The starting design is a 70-residue helical minibinder that lays its second helix across the target, a DUF3293 domain-containing protein from Alcaligenaceae.

Target sequence: MSSCCAPHCCSCHEPLPRRLMRVSAMIDARLLQAYRETDYVVIPGMASGVDGRFTLRIGVASPLLANLYRRHNAVCAAFVTAFNPHSRRVTAACNQAAQARLRAWMRRRGYTCLEGVGRHPSGAWPGEPSLLVLAMPRAVAQQVARDYGQNAIVWCDRDAVPRLVFADEA

Starting binder: SDDISEEELDRLVERLMEKSGGPHMYIFIYAVKMLIKEFMEMARNTDDPEDREELRQFIRELAQMLRSLE

Predicted structure:
């Protein structure tokens, strides 16, 4: 393998770096598809007394989220989590404490928060407890993601179409 | 042979999911697993030995990527 990477031998067959670039592009495409397959489930508060659970999907307008905007005089929303920072599993107690800290921070700033869960409908991976936060600006949601070691959030503008937003995206 | 089987892939992914956390890493591992399975299906269905070997090489590279996460 390394012998084919001699400084002047890069054209006899597809070199390893070019093949890795092609593999990287294939992974990126499949990863985007996997994000579009993810359910971002919103669980409205117990105060309603009605099972109003609904699902957000990347790229799909949500009339139920739009109704929630009107009810709460909101123009945007963020779907965020404090669980498993830096993509490492931590204990249930640590995750629960971090999520409680996030809820308290949101409450102190007057945000309306609904419980949620991100999951794959097939059960391909464990679901992850999350929060839907109304009226949270995109930049604030990105800062929350950075503070809690998260790579990305789902953010919804006035059109109630969920979008994947990376924490470091300009 | 030395190529990863579907059974070995499922066990590797299970171990990785058990160690990992956060939706991004879960979704990444899932995406690579599905890509490997797609290439396995294509390799079973191609008649051209050179195409089949190219697909097997992609599978090896993807499997090694997953193993690097252990």
């Amino acid at each position: 393998m390394s012998s084919c990477c001699a400084p002047h031998c890069c054209s006899c067959h597809e070199p390893l770096p070019r093949r890795l670039m092609r593999v990287s592009a294939m992974i990126d495409a499949r990863l985007l598809q996997a994000y579009r397959e993810t359910d971002y489930v919103v669980i409205p508060g117990m105060a309603s007394g009605v099972d109003g659970r609904f699902t957000l999907r990347i790229g799909v307008a949500s009339p139920l989220l739009a109704n929630l905007y009107r009810r709460h005089n909101a123009v945007c929303a963020a779907f965020v989590t404090a669980f498993n920072p830096h993509s490492r599993r931590v204990t249930a107690a640590c995750n629960q404490a971090a999520q409680a800290r996030l809820r308290a921070w949101m409450r102190r700033r007057g945000y309306t928060c609904l419980e949620g869960v991100g999951r794959h409908p097939s059960g391909a991976w464990p679901g992850e407890p999350s929060l839907l936060v109304l009226a949270m600006p995109r930049a604030v949601a990105q800062q929350v993601a950075r503070d809690y070691g998260q790579n990305a959030i789902v953010w919804c503008d006035r059109d109630a179409v969920p979008r994947l937003v990376f924490a470091d995206e300009a | 042979s030395d190529d990863i089987s579907e059974e070995e892939l499922d066990r590797l992914v299970e171990r990785l999911m058990e160690k990992s956390g956060g939706p991004h890493m879960y979704i990444f591992i899932y995406a690579v697993k599905m890509l490997i399975k797609e290439f396995m299906e294509m390799a079973r269905n191609t008649d051209d030995p050179e195409d089949r070997e190219e697909l097997r090489q992609f599978i090896r590279e993807l499997a090694q990527m997953l193993r690097s996460l252990e």

The end of the binder's first helix and the following loop make backbone hydrogen bonds to the target's Ser87, Arg89 and Glu128. The second helix runs from the target's Trp125 and Tyr35 along to its Ile27 and Met26, and the third covers the target's Val23. Every structure and effect described here is computed, and none has been measured.

## Candidate 1

With D3G, M17Y and S20Y, predicted binding goes up sharply. The binder's Tyr20 lies against the target's Arg88, where serine offered a backbone hydrogen bond to neighboring Arg89. An aromatic ring suits arginine's long, flat-ended side chain, so this plausibly helps, though the changes are not separated. The binder's Tyr17 keeps methionine's contacts with the target's Arg89 and Trp125, and position 3 stays off the interface. All three changes carry forward as the current lead.

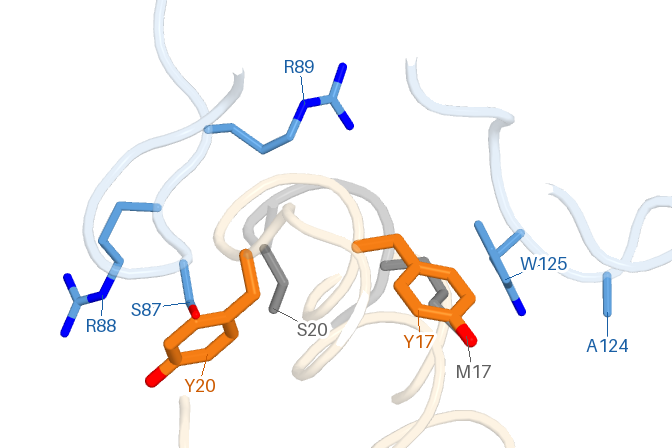
M17Y and S20Y near the target's Arg88, Arg89 and Trp125, with old side chains gray, new ones orange and target residues blue. Here and below, any dashes link polar atoms that lie close in one sampled model; the text follows the consensus of the predictions, so the two can differ.

## Candidate 2

Y20Q, F28S and L62N leave modelled affinity far below the current lead's. The binder's Gln20 gives up the Arg88 contact on the target, while its Ser28 and Asn62 hardly reach the target's Leu31 and Ile27. Small polar side chains are probably poor cover for that greasy surface.

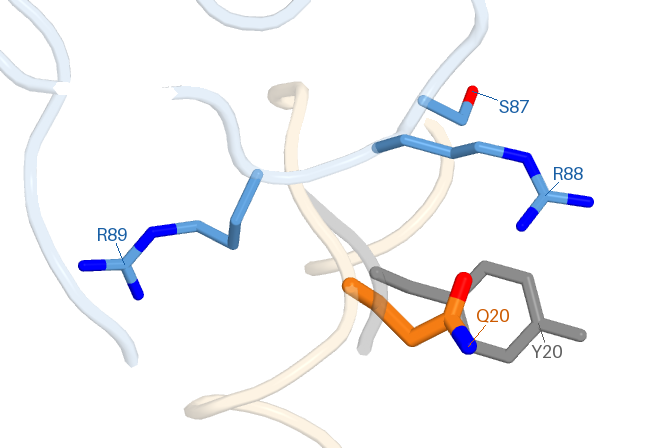
Y20Q beside the target's Ser87, Arg88 and Arg89.

## Candidate 3

The P23H, H24N, F28V, F58W variant is predicted to perform much worse than the current lead. The binder's His23 gains contacts with the target's Tyr40 and Trp125, and its Asn24 still hydrogen bonds to the target's Tyr35. But the binder's Val28 loses the target's Ile27, its Trp58 loses Val23, and its loop slips off Arg88. New polar contacts apparently do not repay the lost packing.

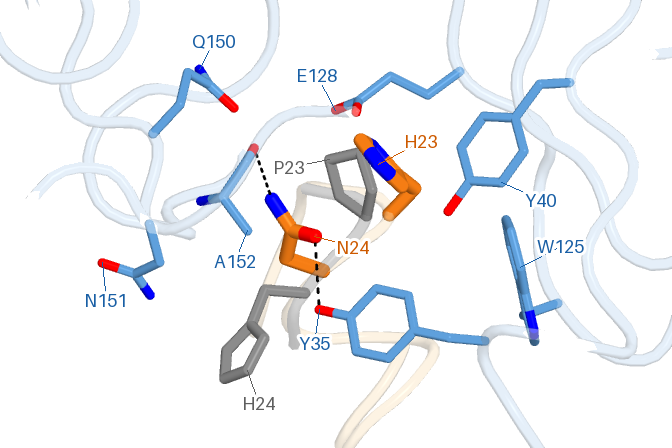
P23H and H24N among the target's Tyr35, Tyr40, Trp125 and Glu128.

## Candidate 4

With Y20F, Q57E and F58I, predicted binding stays put. The binder's Phe20 still rests on the target's Arg88, suggesting the hydroxyl is dispensable. Its Glu57, previously a glutamine with no steady partner, pairs with the target's Arg19, while its Ile58 keeps the target's Val23 but loses Met26. Gain and loss may cancel, and the current lead stands.

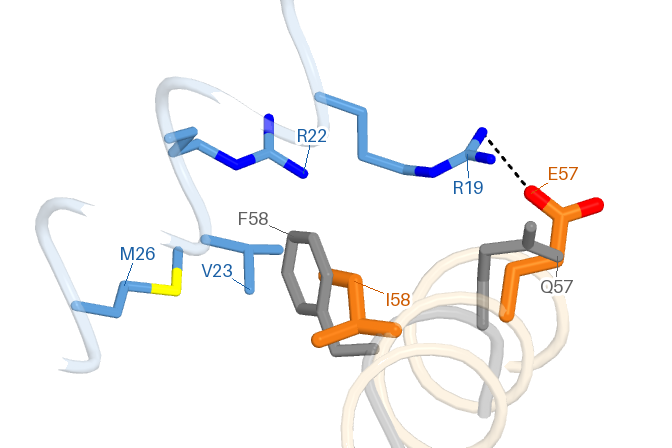
F58I and Q57E facing the target's Arg19, Arg22, Val23 and Met26.

## Candidate 5

Y20W, A31M, F39W and M65I cut expected affinity steeply. The binder's Trp20 and Trp39 retain their predecessors' partners, but its Ile65 loses the target's Ile27. Its Met31 extends to the target's Ala34, while nearby binder residues 30, 34 and 35 shed contacts. Extra bulk at 31 may prop the helix away from the surface.

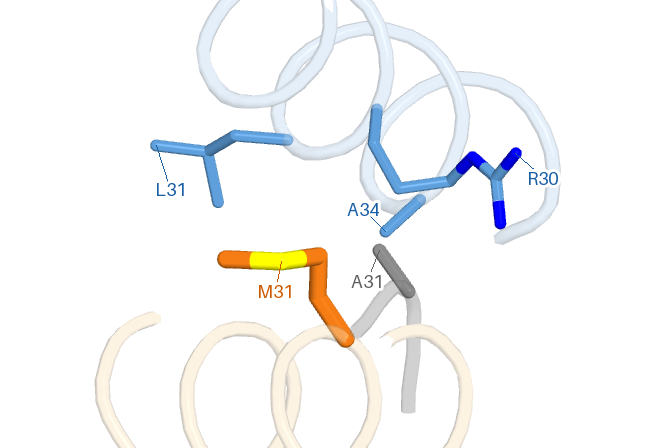
A31M against the target's Arg30, Leu31 and Ala34.

## Candidate 6

The E18S, H24Y, E54D, F58E variant performs worse than the current lead in the prediction. The binder's Tyr24 reaches the target's Phe166 but loses histidine's hydrogen bond to Tyr35, a possible cause. Its Glu58 trades nonpolar packing for a salt bridge with the target's Arg22. Binder positions 18 and 54 contribute little contact before or after.

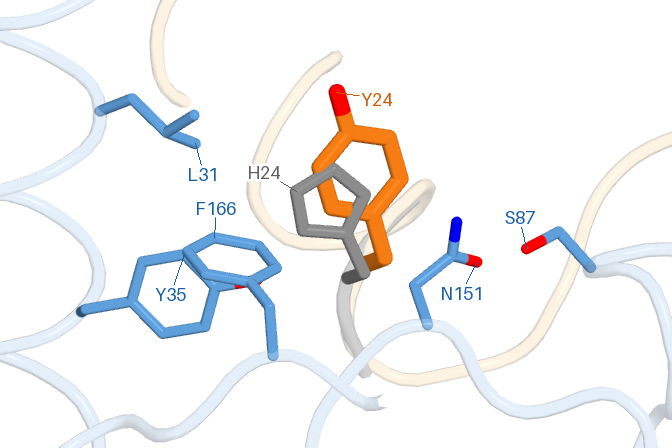
H24Y near the target's Tyr35, Asn151 and Phe166.

## Candidate 7

With G22R and M34Y, predicted binding drops heavily. The binder can no longer be placed reliably, so the new contacts are unknown. Its Gly22 made a backbone hydrogen bond to the target's Glu128, and its Met34 leaned on the target's Arg30. Arginine may not fit the glycine's turn, but either change could be responsible.

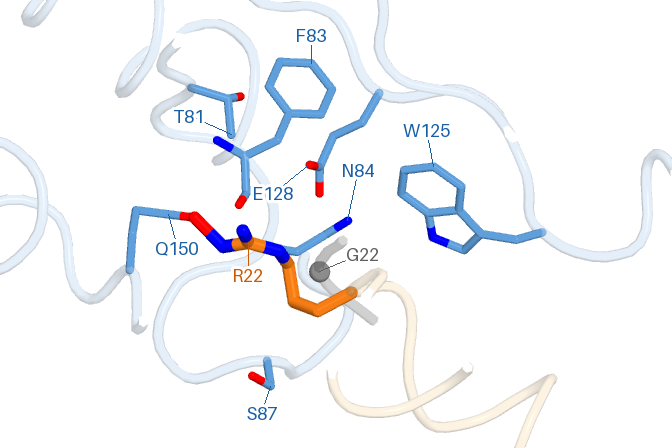
G22R with the target's Asn84, Ser87, Trp125 and Glu128.

## Candidate 8

Y20W, G22H, Y26I and Y30H put computed affinity far below the current lead's. Again there is no trustworthy binding arrangement. The loop glycine is replaced here too, along with the binder's Tyr26 and Tyr30, which together covered the target's Trp125 and His120. The cause cannot be narrowed further.

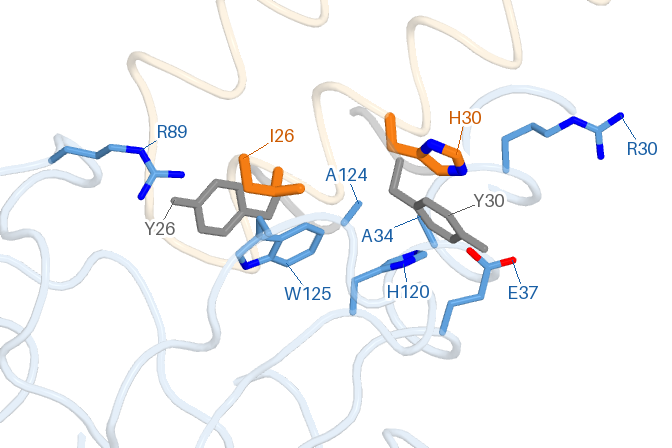
Y30H and Y26I with the target's His120, Ala124 and Trp125.

## Candidate 9

The Y17M, Y30W, A31V variant is expected to bind much worse than the current lead. The binder's Met17 misses the target's Trp125. Its Trp30 keeps only the target's Ala124, losing Ala34, His120 and Trp125, while its Val31 finds no partner that alanine lacked. The larger side chains seem to fit less closely.

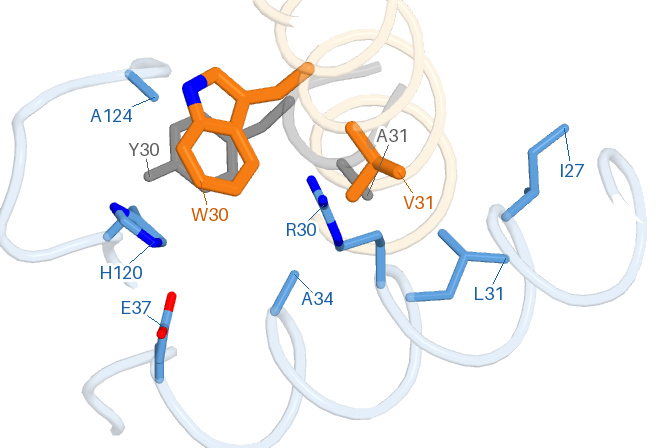
Y30W and A31V near the target's Arg30, Leu31, His120 and Ala124.

## Candidate 10

With Y26G and M34A, predicted binding falls a long way. The binder's Gly26 only grazes the target's Trp125, and its Ala34 scarcely reaches the target's Arg30. Its Tyr30 also loses its hydrogen bond to the target's His120. Both changes strip away packing, and glycine may loosen the helix as well.

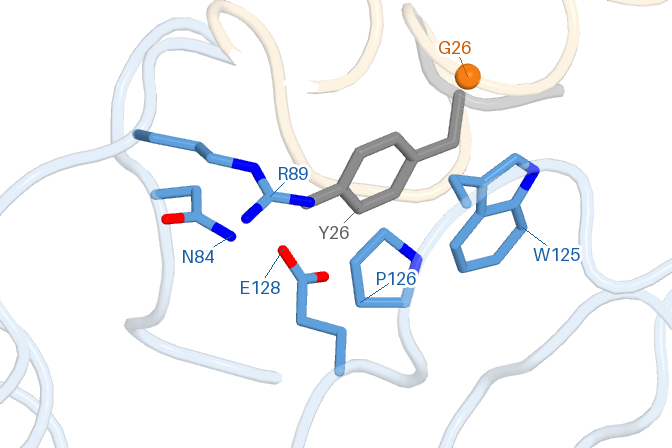
Y26G beside the target's Trp125, Pro126 and Glu128.

## Candidate 11

P23L and I27L raise modelled affinity above the current lead's. Where proline met the target's Thr81 and Glu128, the binder's Leu23 nestles among Thr38, Tyr40 and Trp125, a largely aromatic site well suited to leucine. The binder's Leu27 keeps the target's Ala34 and Tyr35, exchanging Thr38 and Trp125 for His120. Better nonpolar fit probably outweighs the hydrogen bonds lost from the binder's Gly22 and Tyr30. Both leucines join the current lead.

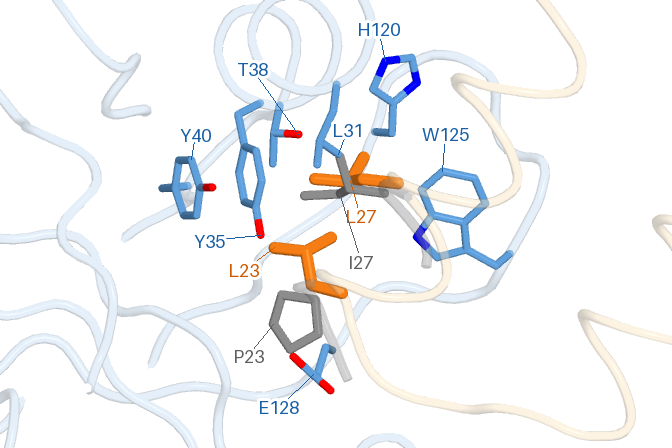
I27L and P23L among the target's Tyr35, Thr38, Tyr40, His120 and Trp125.

## Candidate 12

The H24W, A31V variant is predicted to perform worse than the current lead. The binder's Trp24 adds contact with the target's Leu31 but forfeits the hydrogen bond to Tyr35. Its Val31 picks up the target's Ile27, while its Leu27 comes off the target's His120. The added bulk may shift the helix.

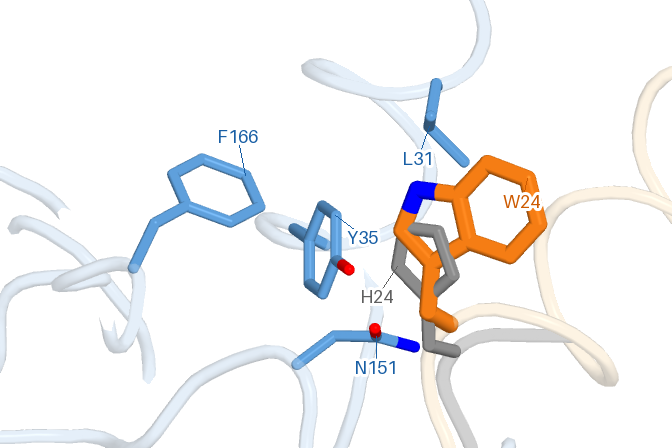
H24W near the target's Leu31, Tyr35 and Asn151.

## Candidate 13

With Y26I, L35N and E38M, predicted binding goes down. The binder's Ile26 still touches the target's Trp125 but cannot hydrogen bond to Arg89. Its Asn35 swaps packing against the target's Met26 and Ile27 for hydrogen bonds, and its Met38 swaps a salt bridge with the target's Arg30 for contact with Met26. The original arrangement, leucine on the greasy patch and acid by the arginine, seems the better match.

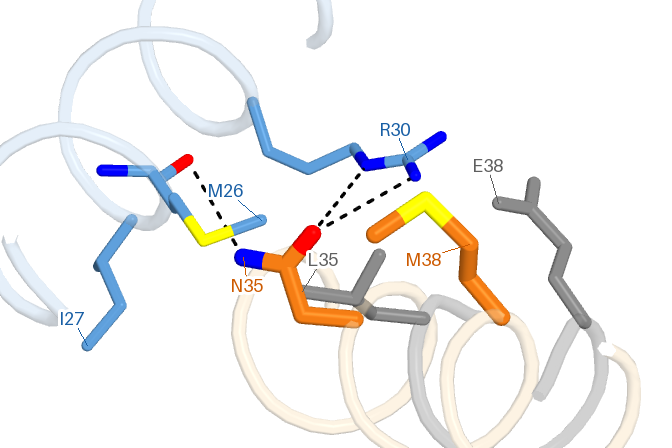
L35N and E38M facing the target's Met26, Ile27 and Arg30.

## Candidate 14

Y26F, Y30F, F58D and M65Q lift expected affinity over the current lead's. The binder's Phe26 gives up a hydrogen bond to the target's Arg89 but spreads across His120, Ala124 and Trp125. Its Phe30 keeps the target's His120 and Ser122, losing Ala34, and its Gln65 stays on the target's Ile27.

The binder's Asp58 trades nonpolar contacts for salt bridges with the target's Arg19 and Arg22, and its Glu54 now pairs with Arg19 too. Charge matching may help, but glutamate at 58 was part of a losing candidate, so an acid alone is no guarantee. All four changes enter the current lead.

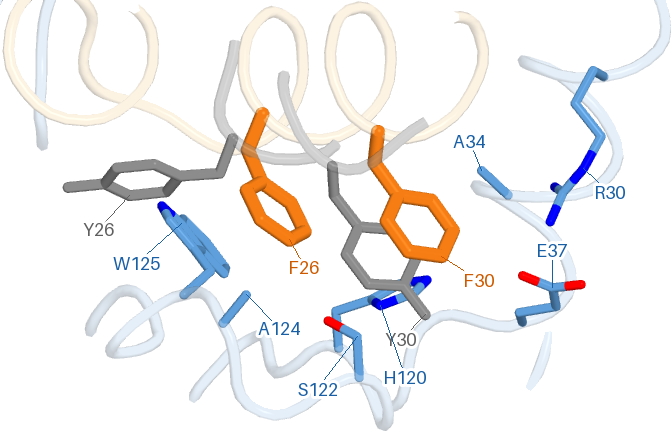
Y30F and Y26F around the target's His120, Ser122, Ala124 and Trp125.

## Candidate 15

The L23Y, A31V, D58I variant performs far worse than the current lead in the model. The binder's Tyr23 leaves the site formed by the target's Thr38, Tyr40 and Trp125, perhaps because it is too large. Its Ile58 touches the target's Met26 but abandons the salt bridges, and its Val31 again adds the target's Ile27 without rescuing the design.

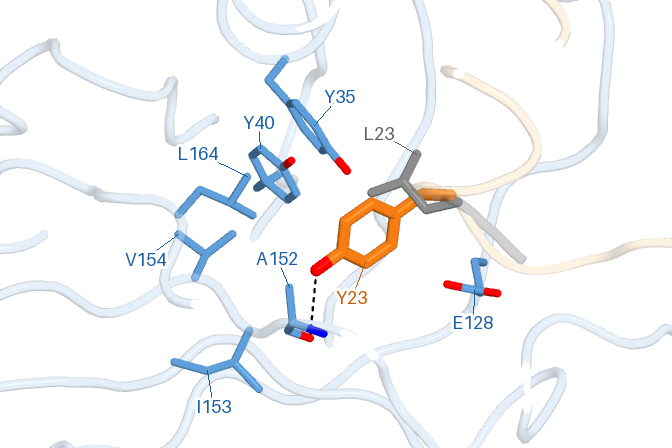
L23Y with the target's Tyr35, Tyr40 and Glu128.

## Candidate 16

With L23K and F28P, predicted binding plunges. No dependable placement emerges, so only general chemistry can guide us. Lysine brings charge to a largely nonpolar site, while proline likely distorts the helix and removes the ring that covered the target's Ile27 and Leu31.

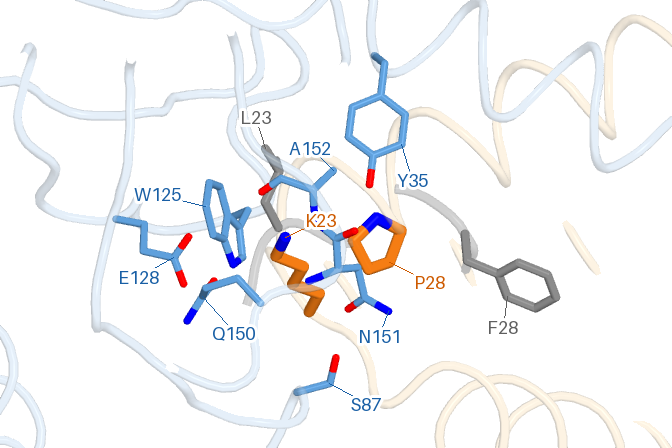
L23K and F28P laid onto the earlier design's pose, near the target's Tyr35, Trp125 and Glu128.

## Candidate 17

H24V, F26E and E61P bring computed affinity far below the current lead's. The binder's Val24 cannot hydrogen bond to the target's Tyr35. Its Glu26 forms a salt bridge with the target's Arg89 but uncovers His120 and Ala124. Its Pro61 keeps the target's Leu20 and Val23, yet may bend the third helix, since binder residues 57 and 65 both lose contact.

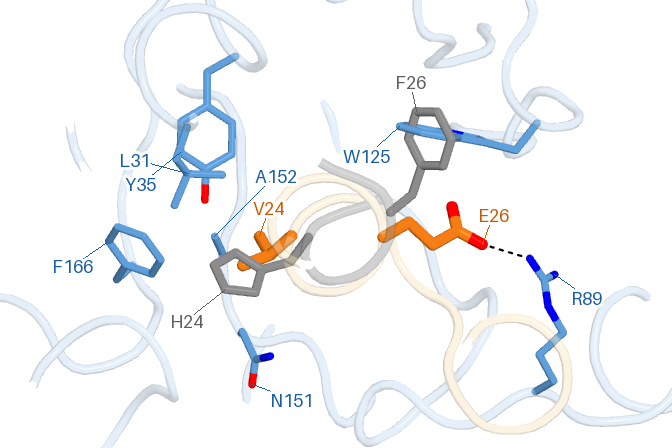
F26E and H24V near the target's Tyr35, Arg89 and Trp125.

## Candidate 18

The Y20T, A31L variant is predicted to bind much worse than the current lead. The binder's Thr20 loses the backbone hydrogen bond to the target's Arg89. Its Leu31 touches the same target residues as alanine, Arg30 and Leu31, while binder residues 28, 34 and 35 each lose a partner. Crowding at 31 is again a reasonable suspect.

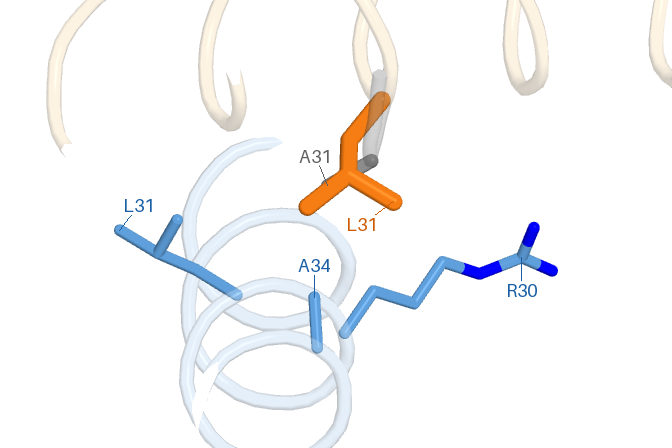
A31L against the target's Arg30, Leu31 and Ala34.

## The resulting design

The best design is candidate 14, which carries D3G, M17Y, S20Y, P23L, Y26F, I27L, Y30F, F58D and M65Q. Its interface is modelled with confidence, and it is predicted to bind far better than the start.

Final binder: SDGISEEELDRLVERLYEKYGGLHMFLFIFAVKMLIKEFMEMARNTDDPEDREELRQDIRELAQQLRSLE

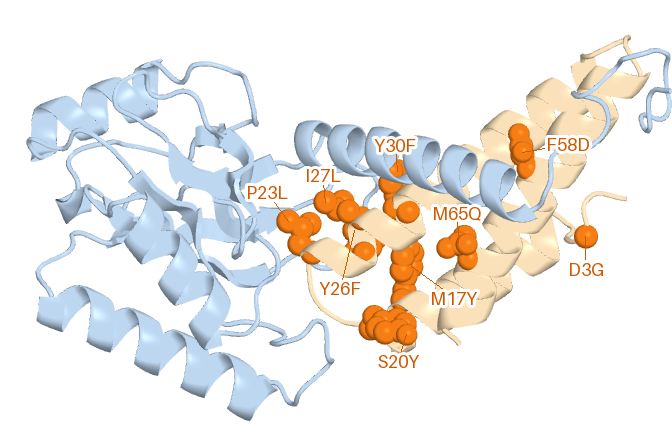
The final complex, with the target pale blue, the binder pale orange and side chains that differ from the start shown as orange spheres.

## What this target wants

Because the changes always came in groups, these preferences are inferences. The predictions favor a largely nonpolar second helix: leucine at binder position 23 against the target's Thr38, Tyr40 and Trp125, leucine at 27 on its Ala34 and Tyr35, and phenylalanines at 26 and 30 around its His120. The binder's Phe28, Leu35 and Leu62 cover the target's greasy stretch of Met26, Ile27 and Leu31, and its Met34 leans on the target's Arg30.

Around that core, the predictions favor histidine at binder position 24, hydrogen bonded to the target's Tyr35, and tyrosine at 17 with tyrosine or phenylalanine at 20 beside the target's Arg88 and Arg89. Acids at binder positions 54 and 58 suit the target's Arg19 and Arg22, though the evidence for them is mixed.

The predictions argue against enlarging the binder's Gly22 or Ala31, replacing its His24, putting a ring or a charge at 23, removing the ring at 26, or inserting proline mid-helix. A new hydrogen bond or salt bridge seldom appears to make up for lost packing along the second helix.